Client: How does an antibody grip a helical surface where greasy methionines lie beside polar glutamines and positive charges? My target is a DUF1059 domain-containing protein from Psychromonas.

Target: MKTMTCRQLGGACEQSFQGETLEEIIEQNKLHIVEMMMQQDEQHIEAARKVKVLMEDSEAKRAWFANKQQLFDELPED

Starting heavy and light variable domains, each numbered sequentially: VH: QVQLVQSGAEVKKPGSSVKVSCKASGYTDDFYIINWVRQAPGQGLEWMGRVFPKYGGTDYAEKFKKRVTITADKSTSTAYMELSSLRSEDTAVYYCARQELGNRYFGYWGQGTLVTVSS VL: EIVLTQSPDFQSVTPKEKVTITCSANSAVKNIYWYQQKPDQSPKLWVHGTSNLASGVPSRFSGSGSGTDFTLTINSLEAEDAATYYCHHSDKHPDTFGGGTKVEIK

Computed backbone of the complex, before any changes:
């Protein structure tokens, strides 16, 4: 079990998520970001737009996921 | 140049369901929300709920939460509102309205769909 | 839930005269949005962010206010301005609308 924050995953706040895999943590953060955007939180909307632009480039997308996987792998167990 | 085109008028019996569609067109990004608002004859506007089509997130007014389902098909740019267990007081014009994410107002409205519930 | 109370419900006004429509909230809101609706038509965004006119809205319209008290003003009524006007807030769940103000030409 490891812990990562919304900001570490390209978001805008310190909300934390726990998971056995990066994929579990990303899924929790995705739901959080959607909820924040539905509430019209400007910082999360801005962060989501930046991630959206990055994800439109397949090379940048691969690099993003590789970076987050490395970050997860290097984190201590909870 | 954003347009919202809704499905046609419907006549329904009490206890049945209605599903109204709202197709979006125009040159905009996908960061938008579709709201559903109804207006009974001679009455004001009543917000029912919204959907974020890109991700499927929804938000419902408590009054309608048990009877309304709002969905979207992003491949066809179409949002849907289904209202079940219809009663005569559900007779109204049902509007979809587009809200750009980051804005709190409804910038574009569909033409409206009259739903008449009668025995 | 935030309740928006519009006043008056109805006014009949001589052409070229000033029209004032109020929208009062039972608790403070940051902004009010105004919509114009003509008979058998959809609402149209008219004013956003309390005071910003939507595209194509004539300059004879203005919006103002803060806290709980907001106004929409037509400084010289034209025939095409006859419509029902609704205020709206989106500060807290749920979104609500005022009851509407119907404006007619006398």
């Amino acid at each position: 079990m490891k812990t990562m924050t919304c900001r570490q995953l390209g978001g805008a706040c310190e909300q934390s998520f726990q998971g056995e895999t990066l994929e579990e943590i990303i899924e929790q953060n995705k739901l959080h970001i959607v909820e924040m955007m539905m509430q019209q939180d400007e910082q999360h909307i801005e962060a989501a737009r930046k991630v959206k632009v990055l994800m439109e480039d397949s090379e940048a997308k691969r690099a993003w996921f590789a970076n987050k996987q490395q970050l997860f792998d290097e984190l201590p167990e909870d | 140049q954003v347009q919202l085109v809704q499905s046609g008028a419907e006549v329904k019996k009490p206890g049945s369901s209605v599903k109204v569609s709202c197709k979006a067109s125009g040159y905009t990004d996908d960061f938008y929300i579709i709201n559903w608002v109804r207006q009974a004859p001679g009455q004001g506007l009543e917000w029912m709920g919204r959907v974020f089509p890109k991700y499927g997130g929804t938000d419902y007014a408590e009054k309608f939460k048990k009877r309304v389902t709002i969905t979207a098909d992003k491949s066809t740019s179409t949002a849907y509102m289904e209202l079940s267990s219809l009663r005569s007081e559900d007779t109204a014009v049902y509007y979809c309205a587009r809200q750009e994410l980051g804005n709190r107002y409804f910038g574009y409205w569909g033409q409206g769909t009259l739903v008449t519930v009668s025995s | 839930e935030i309740v928006l109370t519009q006043s008056p419900d109805f006014q009949s006004v001589t052409p070229k005269e000033k029209v004032t429509i109020t929208c009062s909230a039972n608790s403070a809101v940051k902004n009010i949005y105004w919509y114009q609706q003509k008979p058998d038509q959809s609402p149209k965004l008219w004013v956003h962010g309390t005071s910003n006119l939507a595209s194509g809205v004539p300059s004879r319209f203005s919006g103002s206010g803060s806290g709980t008290d907001f106004t929409l003003t037509i400084n010289s009524l034209e025939a095409e301005d006859a419509a029902t006007y609704y205020c709206h807030h989106s500060d807290k769940h749920p979104d609500t609308f005022g009851g509407g103000t119907k404006v007619e030409i006398k």

Consultant: It has to cover the grease without burying a polar group unpartnered. All structures and binding changes here are computed predictions, not observations.

At the start, heavy Phe31, Arg50, Phe52, Tyr55 and Leu101 share a patch around target Val34, Met37, Met38 and Ile45. Heavy Asp29 and Asp30 pair with target Arg49 and Lys52 respectively, while heavy Gly102 and Arg104 hydrogen-bond to target Gln40 and Gln39.

Client: What does light P94T do?

Consultant: It is predicted to boost binding and enters the working design. Neither residue at this CDR-L3 position keeps contact with the target. However, light Lys92 and His93 now rest against target Gln39, and heavy Ile33 against Met38. Removing proline's constraint may let the loop settle closer.

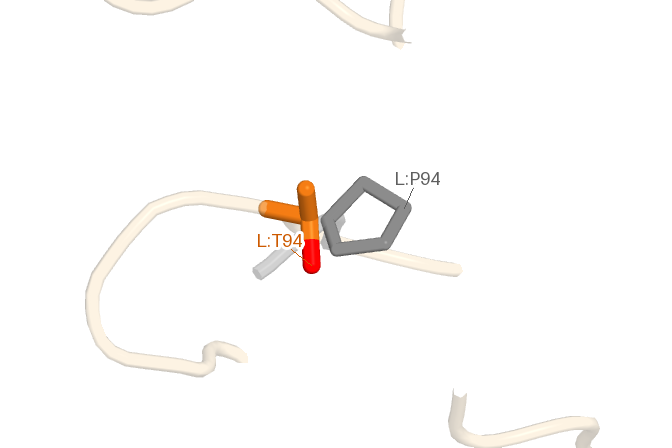
Light P94T has no target residue near enough to draw; close-ups show old side chains gray, new ones orange and target residues blue. Each close-up shows one of several predicted models, with close polar atoms joined by dashes; some don't hold up in repeat predictions, and the text doesn't count them.

Client: And heavy D30N with heavy T58S?

Consultant: Predicted affinity falls. Uncharged Asn30 in CDR-H1 loses the salt bridge to target Lys52, and heavy Asp29 loses the one it also makes there in the working design. Position 58 only grazes Met38 either way. Charge loss is plausible as the cause, though this step cannot separate the swaps.

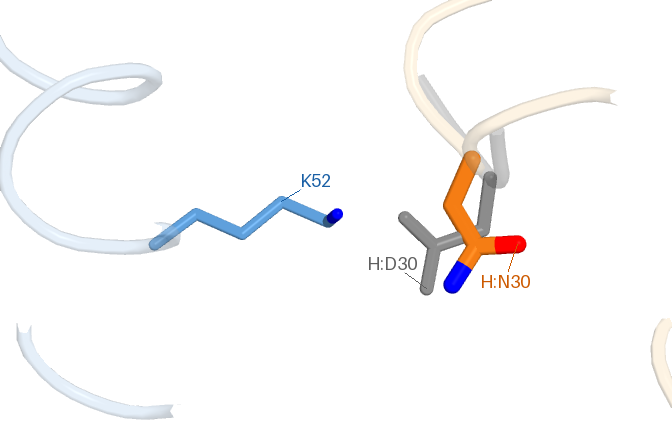
Heavy D30N is shown with target Lys52.

Client: How does heavy R50W fare?

Consultant: It is predicted to be strongly deleterious. Arg50 in CDR-H2 lies against target Met38, whereas the tryptophan variant has no reliable pose. A rigid double ring may not fit where a flexible chain does.

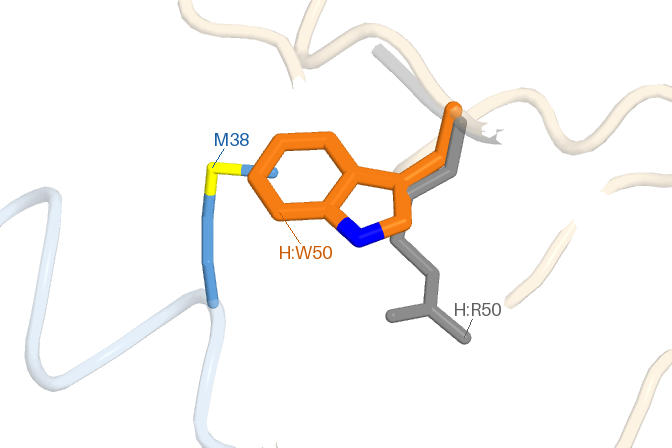
Heavy R50W, overlaid on the earlier pose, appears with target Met38.

Client: What about heavy D30G and F31M together?

Consultant: The pair is predicted to diminish binding. Both salt bridges to target Lys52 disappear. Phe31 nestles among target Met37, Ala48, Arg49 and Lys52, but methionine merely brushes Met37. Either loss could be responsible.

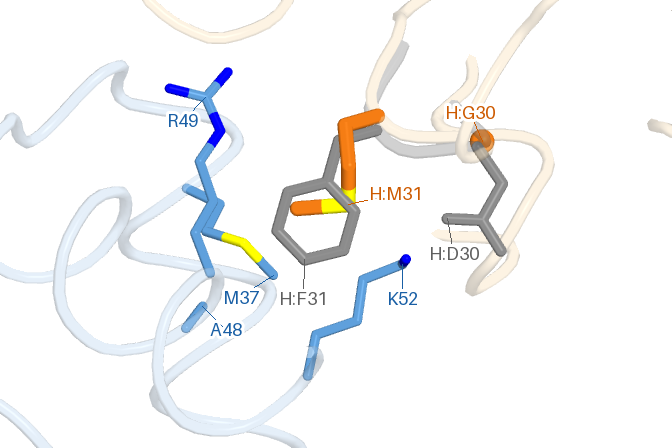
Heavy D30G and F31M appear with target Met37, Ala48, Arg49 and Lys52.

Client: Heavy Q99H?

Consultant: That is predicted to be harmful. Gln99 in CDR-H3 hardly reaches target Gln40. Histidine hydrogen-bonds to it, but heavy Ile33 comes away from Met38, so the new bond may not repay the lost packing.

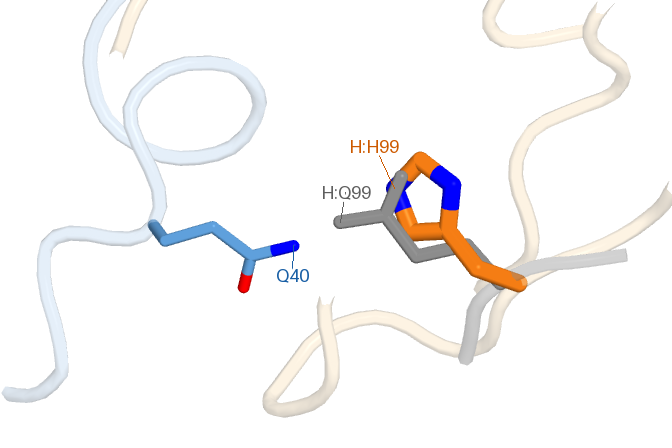
Heavy Q99H is shown beside target Gln40.

Client: What happens with heavy Y55M?

Consultant: Predicted affinity falls. Methionine keeps this CDR-H2 tyrosine's contacts with target Val34 and Met37 and adds Met38. Yet heavy Ile33 leaves Met38, and light His93 leaves Gln39. A flat ring may seat the antibody better than a flexible chain.

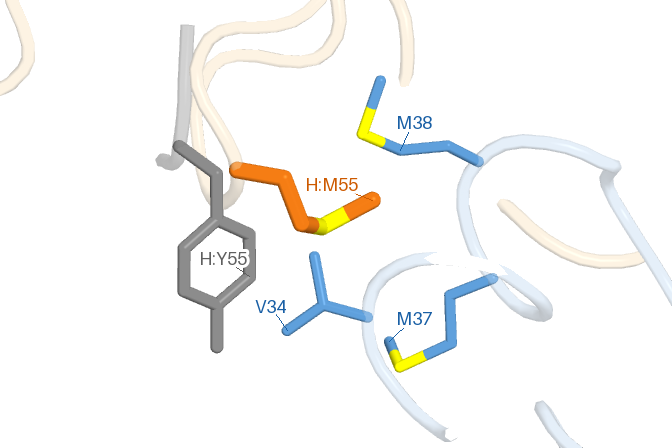
Heavy Y55M appears with target Val34, Met37 and Met38, the old binder overlaid on the new pose.

Client: And heavy G57I with E100L?

Consultant: Together they are predicted to be deleterious. Gly57 in CDR-H2 skims target Met38, while isoleucine presses on both Val34 and Met38. Position 100 in CDR-H3 stays at the fringe of Gln40. The contacts don't explain the result; branched bulk or the lost negative charge might.

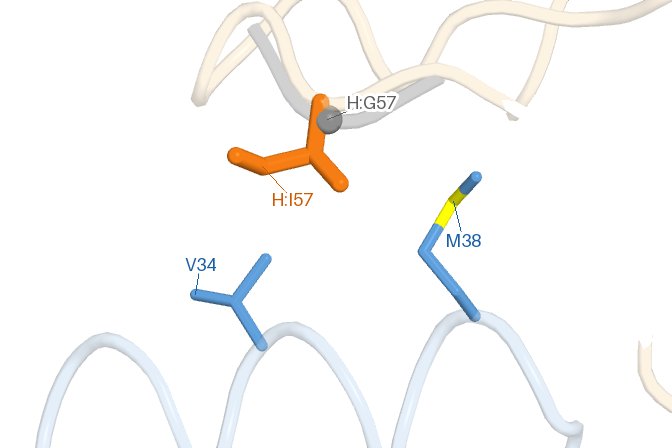
Heavy G57I is drawn with target Val34 and Met38.

Client: What does heavy Y55S do?

Consultant: It is predicted to diminish binding sharply. Serine keeps target Val34 but loses Met37, and heavy Asp29 parts from Lys52, although heavy Phe52 gains Val34. With methionine costing less, this position seems to need nonpolar bulk, preferably a ring.

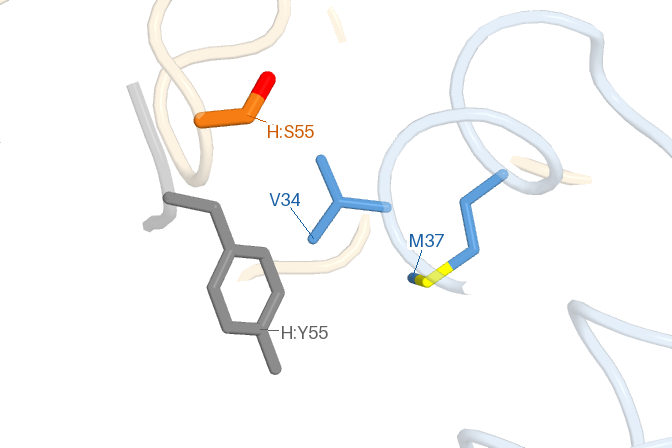
Heavy Y55S is drawn with target Val34 and Met37.

Client: How about heavy I33L with light K30E?

Consultant: Predicted affinity rises, and both join the working design. Leucine in CDR-H1 lies against target Met38, as isoleucine does. Light position 30, in CDR-L1, has no lasting contact before or after. A better-shaped fit or more favorable overall charge could contribute, but neither swap can take the credit alone.

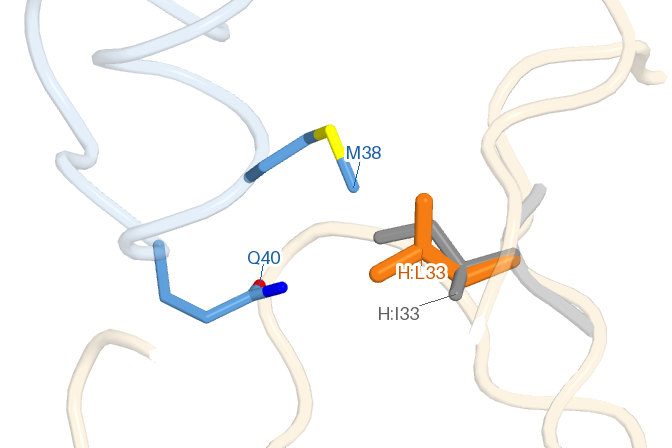
Heavy I33L appears with target Met38 and Gln40.

Client: Heavy T58D?

Consultant: It is predicted to be neutral and is not kept. Threonine and aspartate both just skim target Met38, so this CDR-H2 side chain probably contributes little directly.

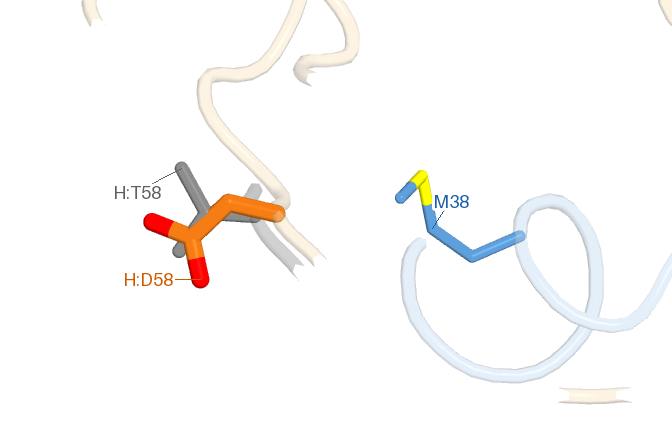
Heavy T58D is shown near target Met38.

Client: And heavy D29E?

Consultant: The swap is predicted to be harmless, without gain, so Asp29 stays. Either acid in CDR-H1 bridges target Arg49 and Lys52, and heavy Leu101 adds a backbone hydrogen bond to Arg49. Those flexible partners apparently accommodate both lengths.

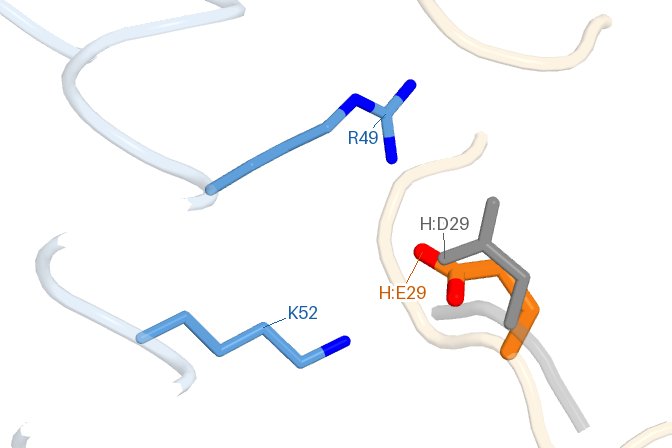
Heavy D29E appears with target Arg49 and Lys52.

Client: What comes of heavy L33Y?

Consultant: It is predicted to be harmful. Tyrosine trades leucine's packing on target Met38 for contact with Gln40 and a hydrogen bond to the Met37 backbone. Other hydrogen bonds form, but heavy Arg50 loses Met38, heavy Gly102 its bond to Gln40, and heavy Asp29 its bridge to Lys52. The larger ring seems to displace its neighbors.

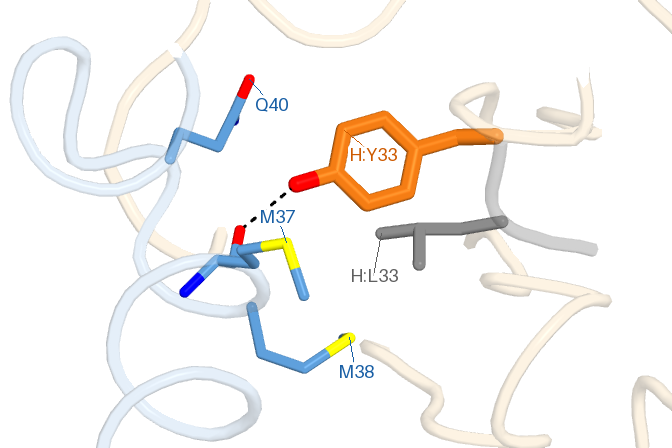
Heavy L33Y is drawn with target Met37, Met38 and Gln40.

Client: Heavy T58P?

Consultant: Predicted affinity falls steeply. The faint contact with target Met38 is unchanged and offers no explanation. Since aspartate is tolerated here, I suspect proline distorts the backbone supporting CDR-H2.

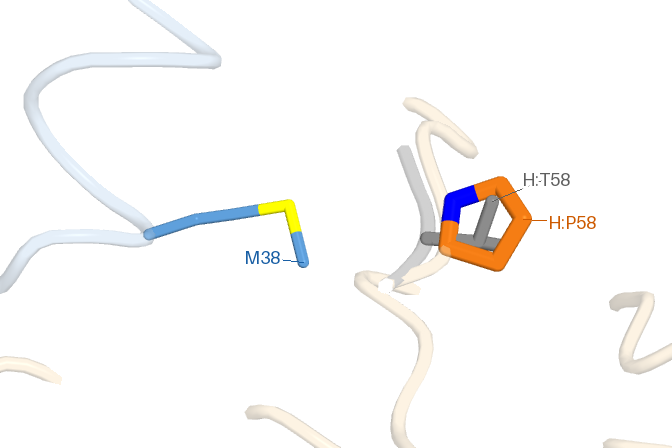
Heavy T58P is shown near target Met38.

Client: What about heavy Q99L?

Consultant: It is predicted to be neutral, and the working design stands. Leucine, like glutamine, scarcely meets target Gln40, while heavy Arg104 shifts its hydrogen bond from the Gln39 backbone to that of Gln40. Polarity seems optional here, so histidine's cost may reflect its shape.

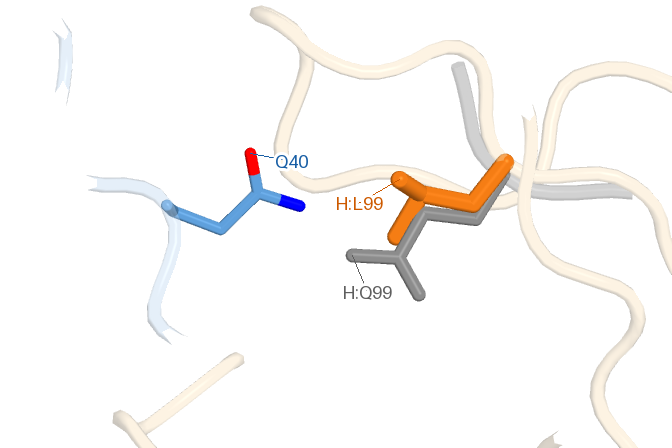
Heavy Q99L is shown beside target Gln40.

Client: And heavy D59G with R104P?

Consultant: The pair is predicted to be harmless but no better, and is left out. Position 59 in CDR-H2 remains marginal to target Met38. Proline in CDR-H3 gives up arginine's contacts with Gln39 and Gln40, and light His93 loses a hydrogen bond to Gln39. These exposed contacts may be worth little, unless the swaps offset each other.

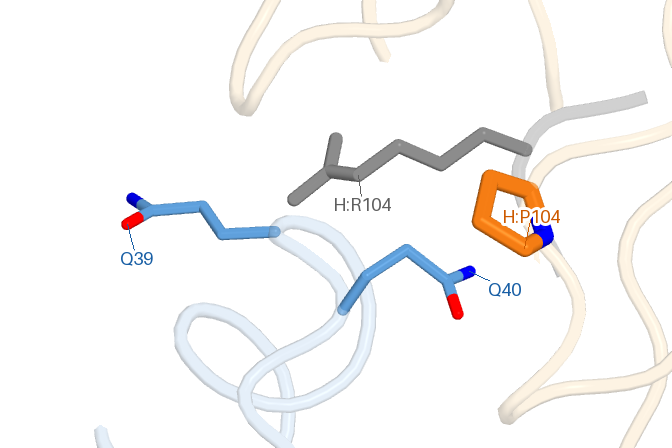
Heavy R104P appears with target Gln39 and Gln40.

Client: How does heavy D30W fare?

Consultant: It is predicted to diminish binding. Tryptophan finds no stable contact, and both bridges to target Lys52 go. This lone swap echoes the paired ones with asparagine and glycine, suggesting that the acid matters.

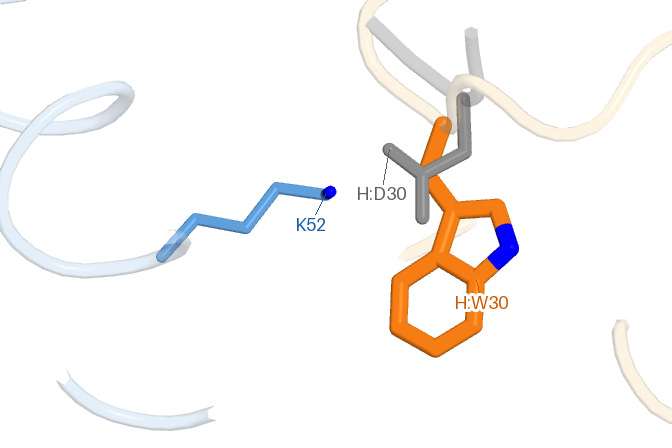
Heavy D30W is shown with target Lys52.

Client: What about heavy F31Y with F52I?

Consultant: They are predicted to be highly deleterious. Tyr31 keeps target Ala48, Arg49 and Lys52 but loses Met37. Ile52 in CDR-H2 still touches Met37 and Met38. Despite new contacts elsewhere, heavy Arg50 leaves Met38 and heavy Asp29 leaves Lys52. The added hydroxyl, the missing ring or both may upset the fit.

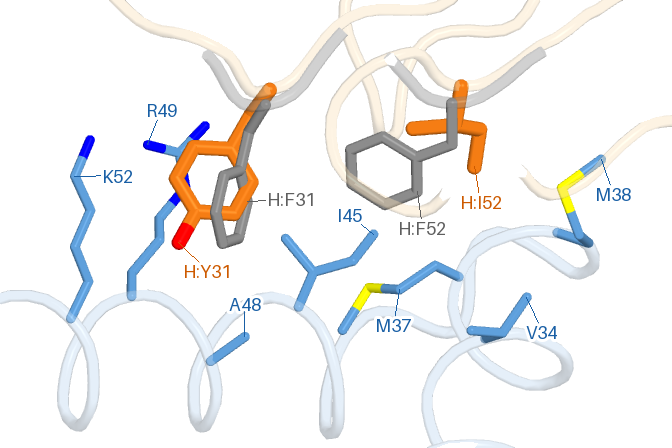
Heavy F31Y and F52I appear with target Val34, Met37, Met38, Ile45, Ala48, Arg49 and Lys52.

Client: And heavy G57A?

Consultant: It is predicted to be beneficial and is kept. Alanine turns glycine's glancing touch on target Met38 into real packing. A methyl group may fill a small gap that isoleucine overfills, though isoleucine appears only alongside another swap.

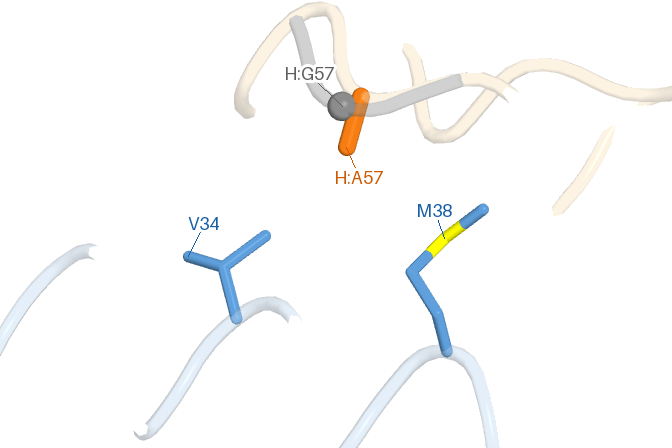
Heavy G57A is drawn with target Val34 and Met38.

Client: Which design comes out best?

Consultant: The one carrying heavy I33L and G57A with light K30E and P94T. Its predicted affinity is far above the start's, and its interface is modelled with confidence.

Final design: VH: QVQLVQSGAEVKKPGSSVKVSCKASGYTDDFYLINWVRQAPGQGLEWMGRVFPKYGATDYAEKFKKRVTITADKSTSTAYMELSSLRSEDTAVYYCARQELGNRYFGYWGQGTLVTVSS VL: EIVLTQSPDFQSVTPKEKVTITCSANSAVENIYWYQQKPDQSPKLWVHGTSNLASGVPSRFSGSGSGTDFTLTINSLEAEDAATYYCHHSDKHTDTFGGGTKVEIK

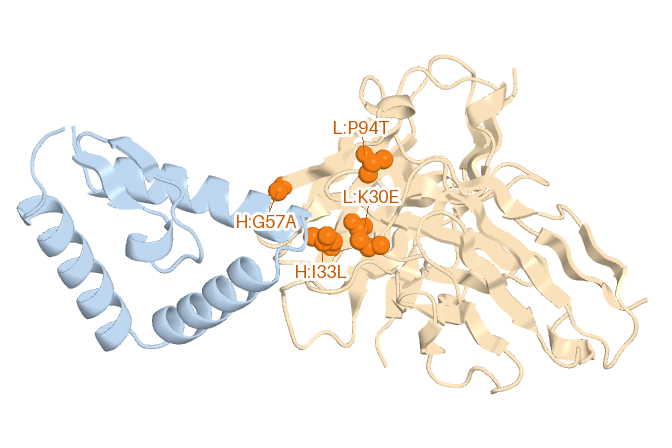
The final complex shows the target pale blue, the binder pale orange and the changed side chains as orange spheres.

Client: So what does this target want from a binder?

Consultant: The predictions favor close nonpolar cover over target Val34, Met37 and Met38. That means an aromatic ring at heavy 55, probably phenylalanines at heavy 31 and 52, an aliphatic chain at heavy 33 and a small alanine at heavy 57. Heavy Arg50 is best left against Met38, and heavy Leu101, never varied, covers Met37 and Ile45.

Beside that patch, they favor acids facing target Arg49 and Lys52: aspartate at heavy 30, and either acid at heavy 29. Near target Gln39 and Gln40, side-chain hydrogen bonds look less valuable, while threonine is preferred to proline at light 94.

They argue against large rings at heavy 33 or 50, histidine at heavy 99, proline at heavy 58, shrinking heavy 55, and gaining polar contacts at the expense of packing on Met38.